Designing a minibinder for an Anaeromyxobacter NlpC/P60 family protein

Target sequence: MRTPRVASQVSVPRALESAASLLGASAIVLGGADHGDGCDALVRAALAEGGIAVAEGDASALHAAARAGAGVRRGKALPGDLVFLSDRPGGPVEHVGLVERAGADGTVVFLHRTARGVARLHLNASSPWKARTEAGKALNDVLIVGAGRVTTGRLLVGYATPR

Starting minibinder: MDIKKAEILVTLRVPMGDDIYIVILFKYKGKIWVYPYNEEDVSDNSLYKLDKEDLELMKAEHPDEINF

Structure prediction before any mutation:
Amino acid sequence: MRTPRVASQVSVPRALESAASLLGASAIVLGGADHGDGCDALVRAALAEGGIAVAEGDASALHAAARAGAGVRRGKALPGDLVFLSDRPGGPVEHVGLVERAGADGTVVFLHRTARGVARLHLNASSPWKARTEAGKALNDVLIVGAGRVTTGRLLVGYATPR
Amino acid sequence: MDIKKAEILVTLRVPMGDDIYIVILFKYKGKIWVYPYNEEDVSDNSLYKLDKEDLELMKAEHPDEINF
């Protein structure tokens, strides 16, 4: 006798797989629906595919909800966490992405909707001005913001575990 | 490293999230090093070396303090 239904369940791997399926894409189309504009669309749509709901609104609203809830941390990123970034060191939240993995050296790989599509970026807040190790391992990506160059590590506001 | 032979170049106050770190740049054996110091969590303090490109990124953020 088969069970009639399995209740919906949280799956961080499913969320991450959904976000990664959009690498290079300009539009956030998941489940046959276009989730619209904004960096929050990627994160919200991907997490929803994994059964994880987050607050409405843009990156700033998601950050505020996370602060009011389980909190925001600068370390100990976990797969499926939200990552919040500013567009200048010490600045307010402007962007949100989704943590794909965190290495033992503190380097985080995250998925983020950029102007050129969904991309994987690296972030290491422990060595925030350093793009690569001497051996060539990526620590941080260097972004162009306005006329200046800045690393992802210098732009980190924090991480939050959804739900 | 023999810390007594290091030459302190500059000390910066740097925002990192909600915290302010003291970041010390020093020269040792021809290389420039960073020591980010957080007195509220000394276990988070670690040294790393800057190459030329790293230093340029730091100078862009602190142009009045880093002139070397």
């Amino acid at each position: 006798m088969r069970t009639p239904r399995v209740a919906s369940q949280v799956s961080v791997p499913r969320a991450l797989e959904s976000a990664a399926s959009l690498l290079g894409a300009s539009a956030i189309v998941l489940g046959g629906a276009d989730h619209g504009d904004g960096c929050d669309a990627l994160v919200r749509a991907a997490l929803a595919e994994g059964g994880i709901a987050v607050a409405e609104g843009d990156a700033s609203a998601l950050h505020a909800a996370a602060r009011a809830g389980a909190g925001v941390r600068r370390g100990k990123a976990l797969p499926g966490d939200l990552v919040f970034l500013s567009d200048r060191p010490g600045g307010p939240v402007e962007h949100v992405g989704l943590v794909e993995r965190a290495g033992a050296d503190g380097t985080v790989v995250f998925l983020h909707r950029t102007a050129r599509g969904v991309a994987r970026l690296h972030l290491n807040a422990s060595s925030p001005w350093k793009a690569r190790t001497e051996a060539g391992k990526a620590l941080n990506d260097v972004l162009i913001v306005g006329a200046g160059r800045v690393t992802t590590g210098r732009l980190l506001v924090g991480y939050a575990t959804p739900r | 490293m023999d810390i007594k032979k290091a030459e302190i170049l500059v000390t910066l106050r740097v925002p990192m999230g909600d915290d302010i770190y003291i970041v010390i740049l020093f020269k040792y054996k021809g290389k420039i090093w960073v020591y980010p110091y957080n007195e509220e969590d000394v276990s988070d303090n670690s040294l790393y070396k800057l190459d030329k490109e790293d230093l340029e990124l730091m100078k862009a953020e602190h142009p009045d303090e880093i002139n070397f």

All structures and effects described here come from computation, and none was measured in an experiment.

1. What happens with L50F in a binder loop and D54F in the binder's first helix? Result: The candidate is a much poorer predicted binder than the starting design. Originally, L50 only grazes the target's K130, while D54 rests against that lysine and forms a salt bridge with it. With both phenylalanines in place, no reliable pose emerges. Lost charge pairing or added bulk could be responsible, and the starting design remains the current lead.

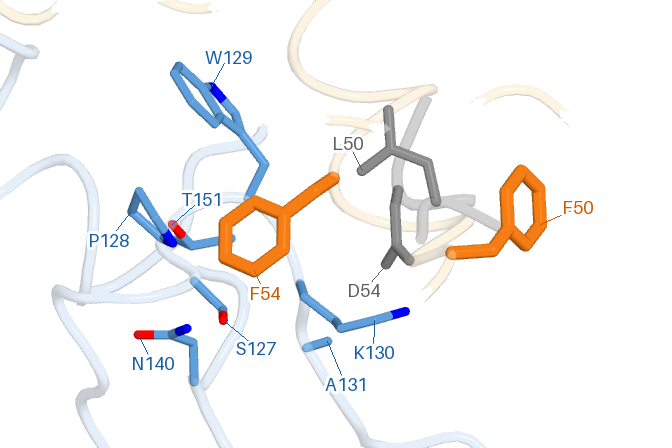
D54F and L50F, laid onto the earlier design's pose near target W129, K130 and A131, with old side chains gray, new ones orange and target residues blue. Here and below, any dashes link polar atoms that lie close in one sampled model; the description keeps to bonds found in a majority of the models.

2. How does the binder respond to P15F in its first strand and E61W in its first helix? Result: It underperforms the current lead in silico. E61 lies against target P89 and W129, hydrogen-bonds to W129 and forms a salt bridge with R154. Tryptophan keeps only the P89 contact among these, adding contacts with target R88 and V150 and a hydrogen bond to the R149 backbone. F15 reaches target P89 and G90 and bonds to R154 through its own backbone, while binder M16 moves from W129 to P128. The new contacts apparently do not repay the losses, and neither edit is kept.

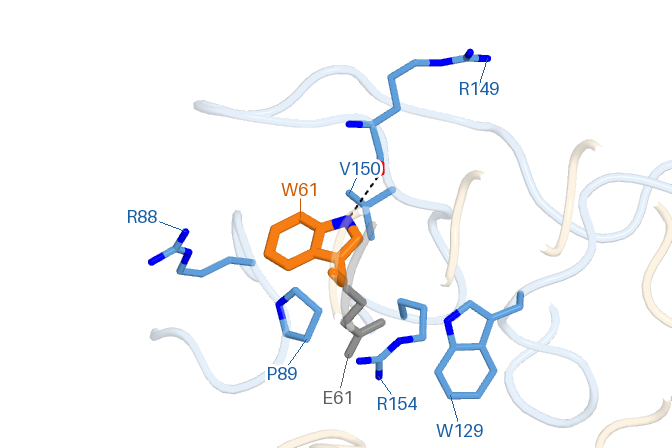
E61W with target R88, P89, W129, R149, V150 and R154.

3. What comes of A6I in a binder loop together with M58I in the first helix? Result: The candidate performs about as well as the current lead in silico, and is not adopted. Neither residue at position 6 has a lasting contact with the target. I58 rests on target W129 as methionine does, suggesting that another medium-sized hydrophobic side chain can serve here. Binder P15 gains a contact with target G90, while M16 loses W129 and E53 loses its salt bridge to target R149, at no evident net cost.

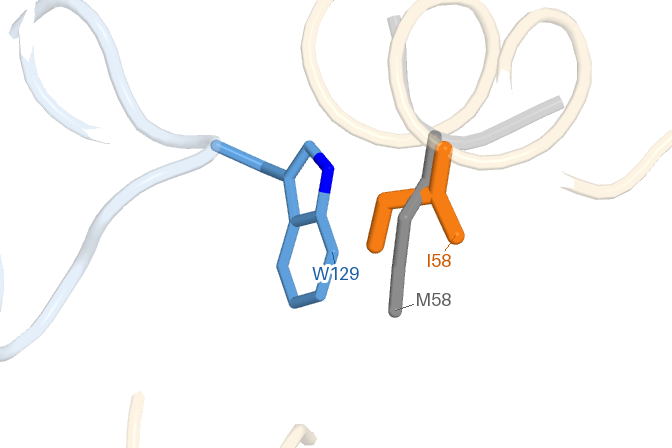
M58I beside target W129.

4. What does M58W do alone at that helix position? Result: It makes a far poorer predicted binder, and is dropped. Methionine's contact with target W129 gives way to a complex that cannot be modelled with confidence. Since isoleucine is tolerated, the likely problem is size: a rigid double ring may not fit the space beside W129.

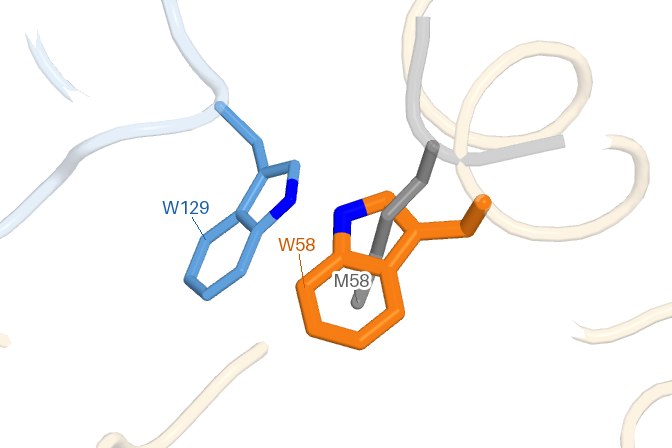
M58W beside target W129.

5. How do V14Q in the binder's first strand and Y48N in a loop fare together? Result: The candidate underperforms in silico and is set aside. V14 lies on target W129 and Y48 on target S127, whereas Q14 meets R154 and N48 has no stable partner. The pose shifts, taking binder M16 and V23 off W129 and breaking the E53 salt bridge to target R149, although binder V34 now reaches W129. These polar replacements seem to unsettle the hydrophobic packing, but their separate effects are unknown.

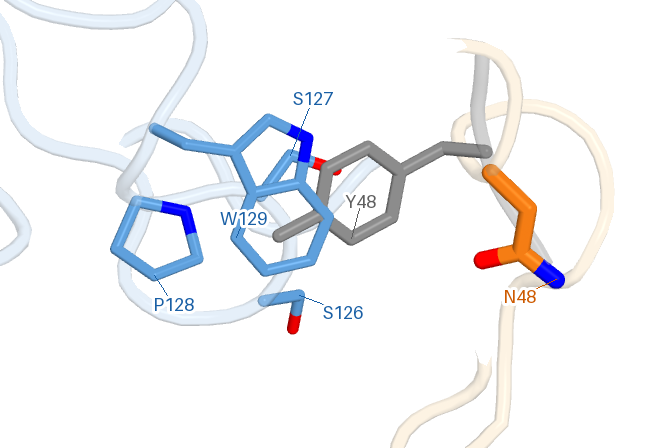
Y48N near target S126, S127, P128 and W129.

6. What is the effect of E61Q, in the binder's first helix? Result: The candidate is a poorer predicted binder, so glutamate stays. Glutamine has nearly the same shape and can still form hydrogen bonds, but it has no negative charge to pair with target R154. No dependable pose is found, which suggests that the charge helps seat the helix against target P89 and W129.

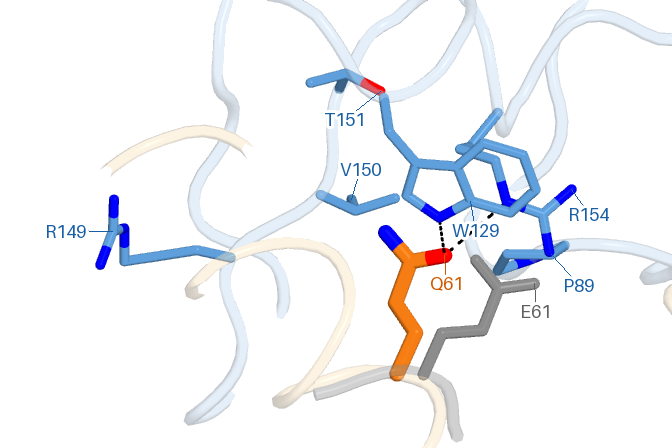
E61Q with target P89, W129 and R154 among the surrounding residues.

7. What if E61Q is combined with G17S in a binder loop? Result: This pair underperforms the current lead by a wide margin in silico and is discarded. G17 has only a glancing contact with target R74, and the candidate's placement is uncertain. The drop exceeds that of E61Q alone, hinting that serine adds a cost. Glycine may permit a backbone turn that serine adopts less easily.

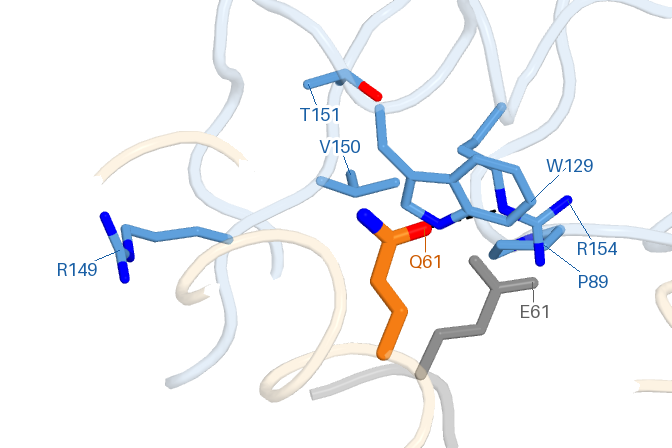
E61Q near target P89, W129, V150 and R154.

8. What follows from D54H and E61V, both in the binder's first helix? Result: A much poorer predicted binder emerges, and the current lead stands. The edits remove the acids that pair with target K130 and R154, respectively, and no trustworthy pose remains. Mostly neutral histidine and nonpolar valine are unlikely substitutes for those charges, though the loss cannot be divided between them.

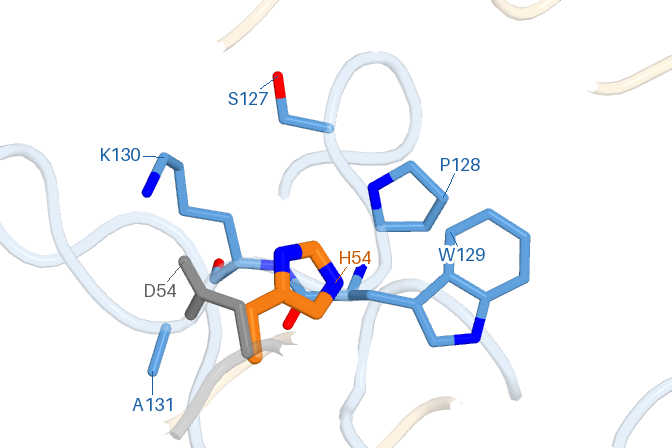
D54H, laid onto the earlier design's pose, near target W129, K130 and A131.

9. How does that helix take E53Q with E61G? Result: The candidate underperforms in silico and is not retained. Binder E53 ordinarily forms a salt bridge with target R149. Glutamine removes that charge, while glycine removes the whole side chain that meets target P89, W129 and R154, and may also loosen the helix. The pose is unresolved. As the E53 bridge disappears harmlessly in candidate 3, position 61 is the likelier cause.

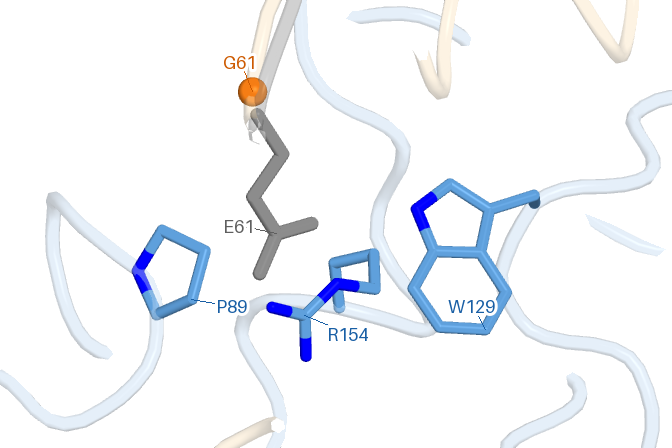
E61G near target P89, W129 and R154.

10. What do L50I in a binder loop and L57V in the first helix bring? Result: The candidate is neither a better nor a poorer predicted binder to any clear degree, so the current lead is unchanged. I50, like leucine, only brushes target K130. L57 lies against target V142 and R149, while the smaller valine meets W129, R149, V150 and T151. Binder Y48 and D54 add packing contacts, but the salt bridges from binder K49, E53 and D54 to target E134, R149 and K130 all vanish. New packing may offset them, or they may contribute little.

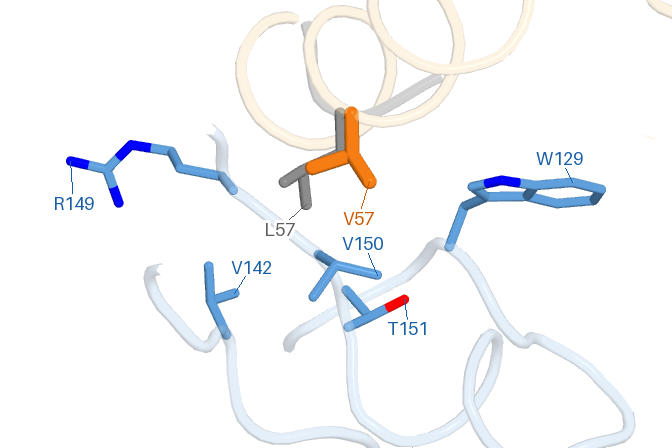
L57V with target W129, V142, R149, V150 and T151.

11. What happens when the same helix carries only L57F? Result: Its performance in silico is essentially unchanged, and leucine stays. Phenylalanine keeps the contacts with target V142 and R149 and adds W129 and T151, while binder E61 loses its packing against W129. The site appears roomy enough for a ring without rewarding one.

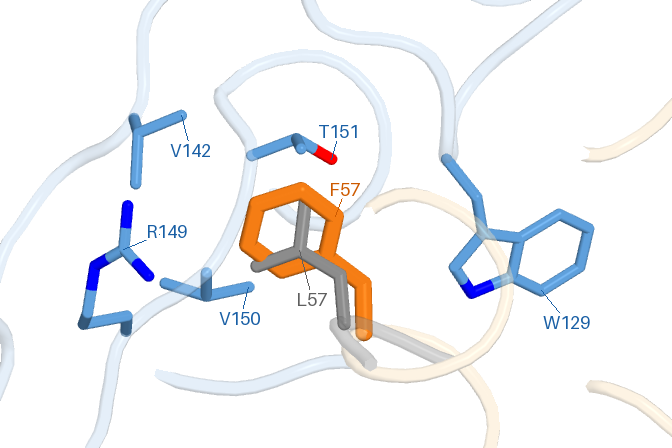
L57F with target W129, V142, R149, V150 and T151.

12. What does H62F do, in the binder loop just past the first helix? Result: The candidate is a better predicted binder and becomes the current lead. Histidine scarcely reaches target W129, but phenylalanine packs against it. A nonpolar ring plausibly covers the tryptophan better than a smaller, polar one. Binder Y48 also gains a contact with target K130, while E61 no longer packs against W129 but keeps its hydrogen bond to it.

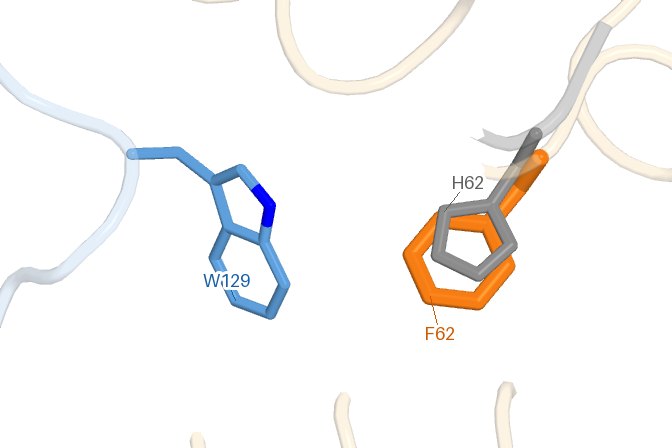
H62F beside target W129.

13. With F62 in place, how does the binder loop edit L50Y fare? Result: It underperforms the current lead in silico and is left out. Where leucine hardly meets target K130, tyrosine presses against both K130 and W129. Binder D54, however, loses a hydrogen bond to the backbone of target A131. The ring may crowd this region, a reading consistent with the tolerated isoleucine of candidate 10 and the phenylalanine of candidate 1.

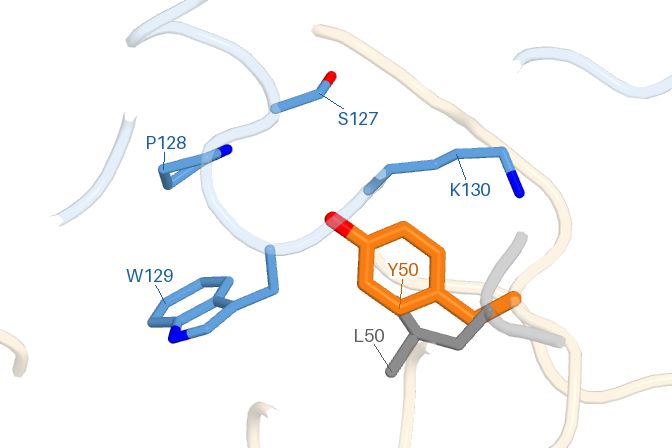
L50Y with target S127, P128, W129 and K130.

14. What about M58K, in the binder's first helix? Result: The candidate is a far poorer predicted binder, so methionine remains. No convincing pose is obtained. Lysine is similar to methionine in length, but it would put a positive charge into the hydrophobic contact with target W129, near the target's own K130. Together with the isoleucine and tryptophan results, this suggests that position 58 needs both moderate size and nonpolar character.

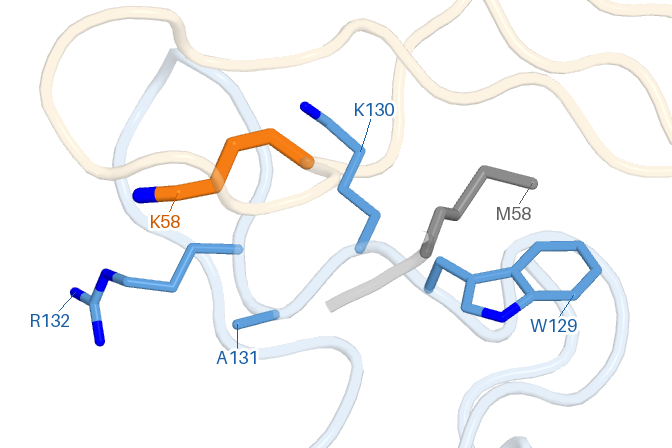
M58K, laid onto the earlier design's pose, near target W129, K130, A131 and R132.

15. What is the effect of two binder loop edits, D18E and V42P? Result: The candidate outperforms the current lead by a large margin in silico and replaces it, carrying both edits forward. D18 has no persistent target contact, whereas glutamate, one carbon longer, forms a salt bridge with R67 in a target helix. Position 42 has no lasting contact before or after, though proline could stiffen its loop. Binder M16 also gains target R74, and binder S46 hydrogen-bonds to the backbone of target S126. The added reach and loop rigidity are both plausible causes, and neither edit is tested alone.

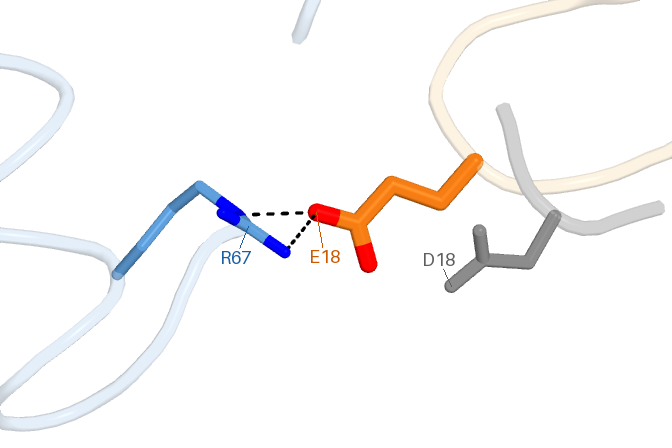
D18E with target R67.

16. How does the binder respond to V23E in its second strand? Result: It underperforms heavily in silico, and valine is retained. V23 sits against target W129, which glutamate only skims. Binder M16 also loses W129, and binder S46 loses its packing and hydrogen bond with target S126. A new bond from the backbone of binder P15 to target R154 does not make up the difference. A charge in this hydrophobic cluster probably disturbs the neighboring contacts too.

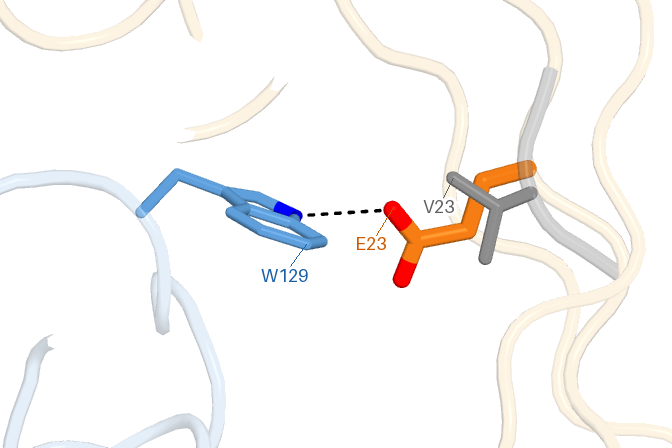
V23E beside target W129.

17. What does L57E do in the binder's first helix? Result: The candidate is a comparable predicted binder and does not displace the current lead. Glutamate gives up leucine's contacts with target V142 and R149, lies against W129, V150 and T151, and hydrogen-bonds to both the side chain and backbone of T151. Binder S46 and Y48 gain hydrogen bonds to target S127 and the W129 backbone, respectively, and binder D54 gains packing on W129. Polar partners may explain why a charge is tolerated here, yet the added bonds bring no clear advantage.

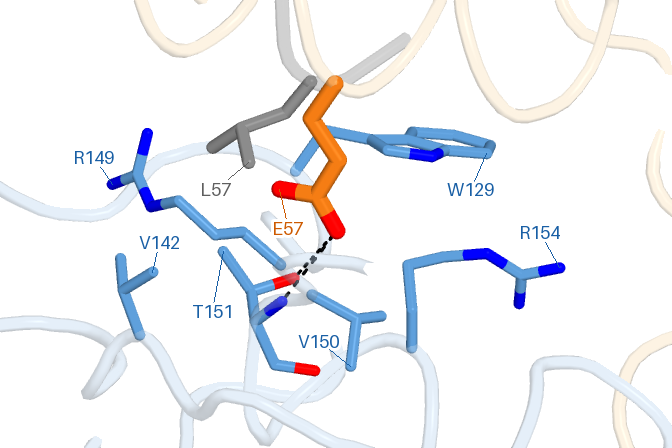
L57E with target W129, V142, R149, V150, T151 and R154.

18. What comes of K49P, in a binder loop? Result: The candidate roughly matches the current lead in silico and is not carried forward. Both lysine and proline hydrogen-bond to target K130 through their backbone, an interaction that evidently survives the change of side chain. The starting design's salt bridge from K49 to target E134 is already absent in the current lead, so there seems little to lose.

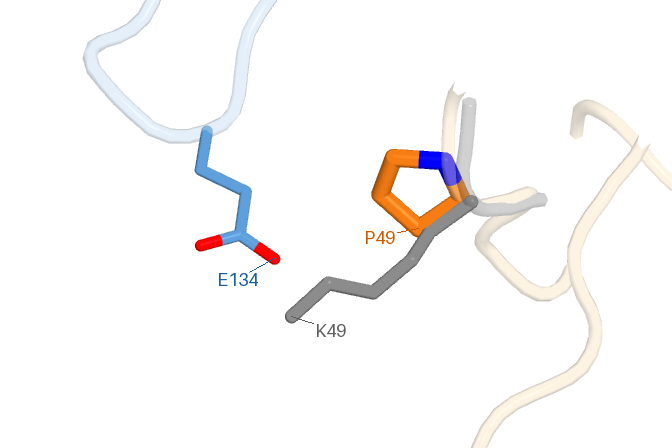
K49P near target E134.

19. How does Y48W fare in the same binder loop? Result: The candidate is a poorer predicted binder, and tyrosine stays. Tryptophan preserves the contacts with target S127 and K130, adds W129 and hydrogen-bonds to the S126 backbone. Binder D51 gains a salt bridge with target K130, and binder L57 reaches W129. The contacts do not explain the decline.

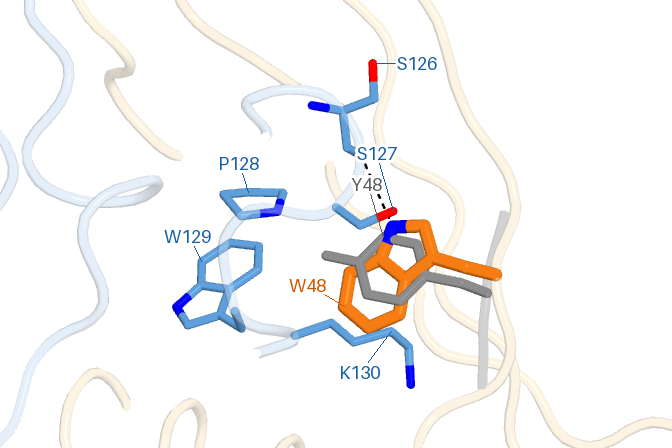
Y48W with target S126, S127, P128, W129 and K130.

The best design overall is candidate 15, which differs from the start by H62F, D18E and V42P. It is a far better predicted binder than the starting design, and its interface is modelled with confidence.

Final minibinder: MDIKKAEILVTLRVPMGEDIYIVILFKYKGKIWVYPYNEEDPSDNSLYKLDKEDLELMKAEFPDEINF

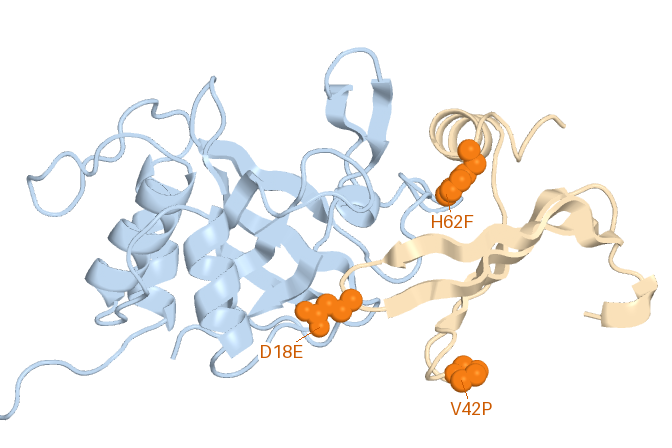
The whole final complex, with the target pale blue, the binder pale orange and the side chains that differ from the start as orange spheres.

The predictions favor, above all, a hydrophobic cradle for the target's loop residue W129, formed by binder V14, M16, V23, M58 and F62. Position 62 does better with phenylalanine than histidine, and position 58 suits methionine or isoleucine. They disfavor a charge at 23, and either lysine or tryptophan at 58.

Around that center, the predictions favor acids facing the target's basic residues. Binder E61, paired with target R154, has the clearest support, as every candidate that replaces it underperforms. E18 reaches target R67 and is best kept with P42, since their benefit is seen only together. D54 pairs with target K130, and although that bridge can lapse without a net penalty, both candidates with a ring at 54 fare badly alongside their other edits.

Along the target loop from S126 to K130, the modelled interface uses binder S46, Y48 and the backbone of position 49. The predictions favor tyrosine over tryptophan at 48 and leucine or isoleucine over an aromatic ring at 50, and they tentatively support keeping G17. Positions 49 and 57 are permissive, with 57 accepting small, aromatic and acidic side chains. Extra contacts alone are a poor guide, because the larger rings at 48 and 50 touch more of the target and still give poorer predicted binders.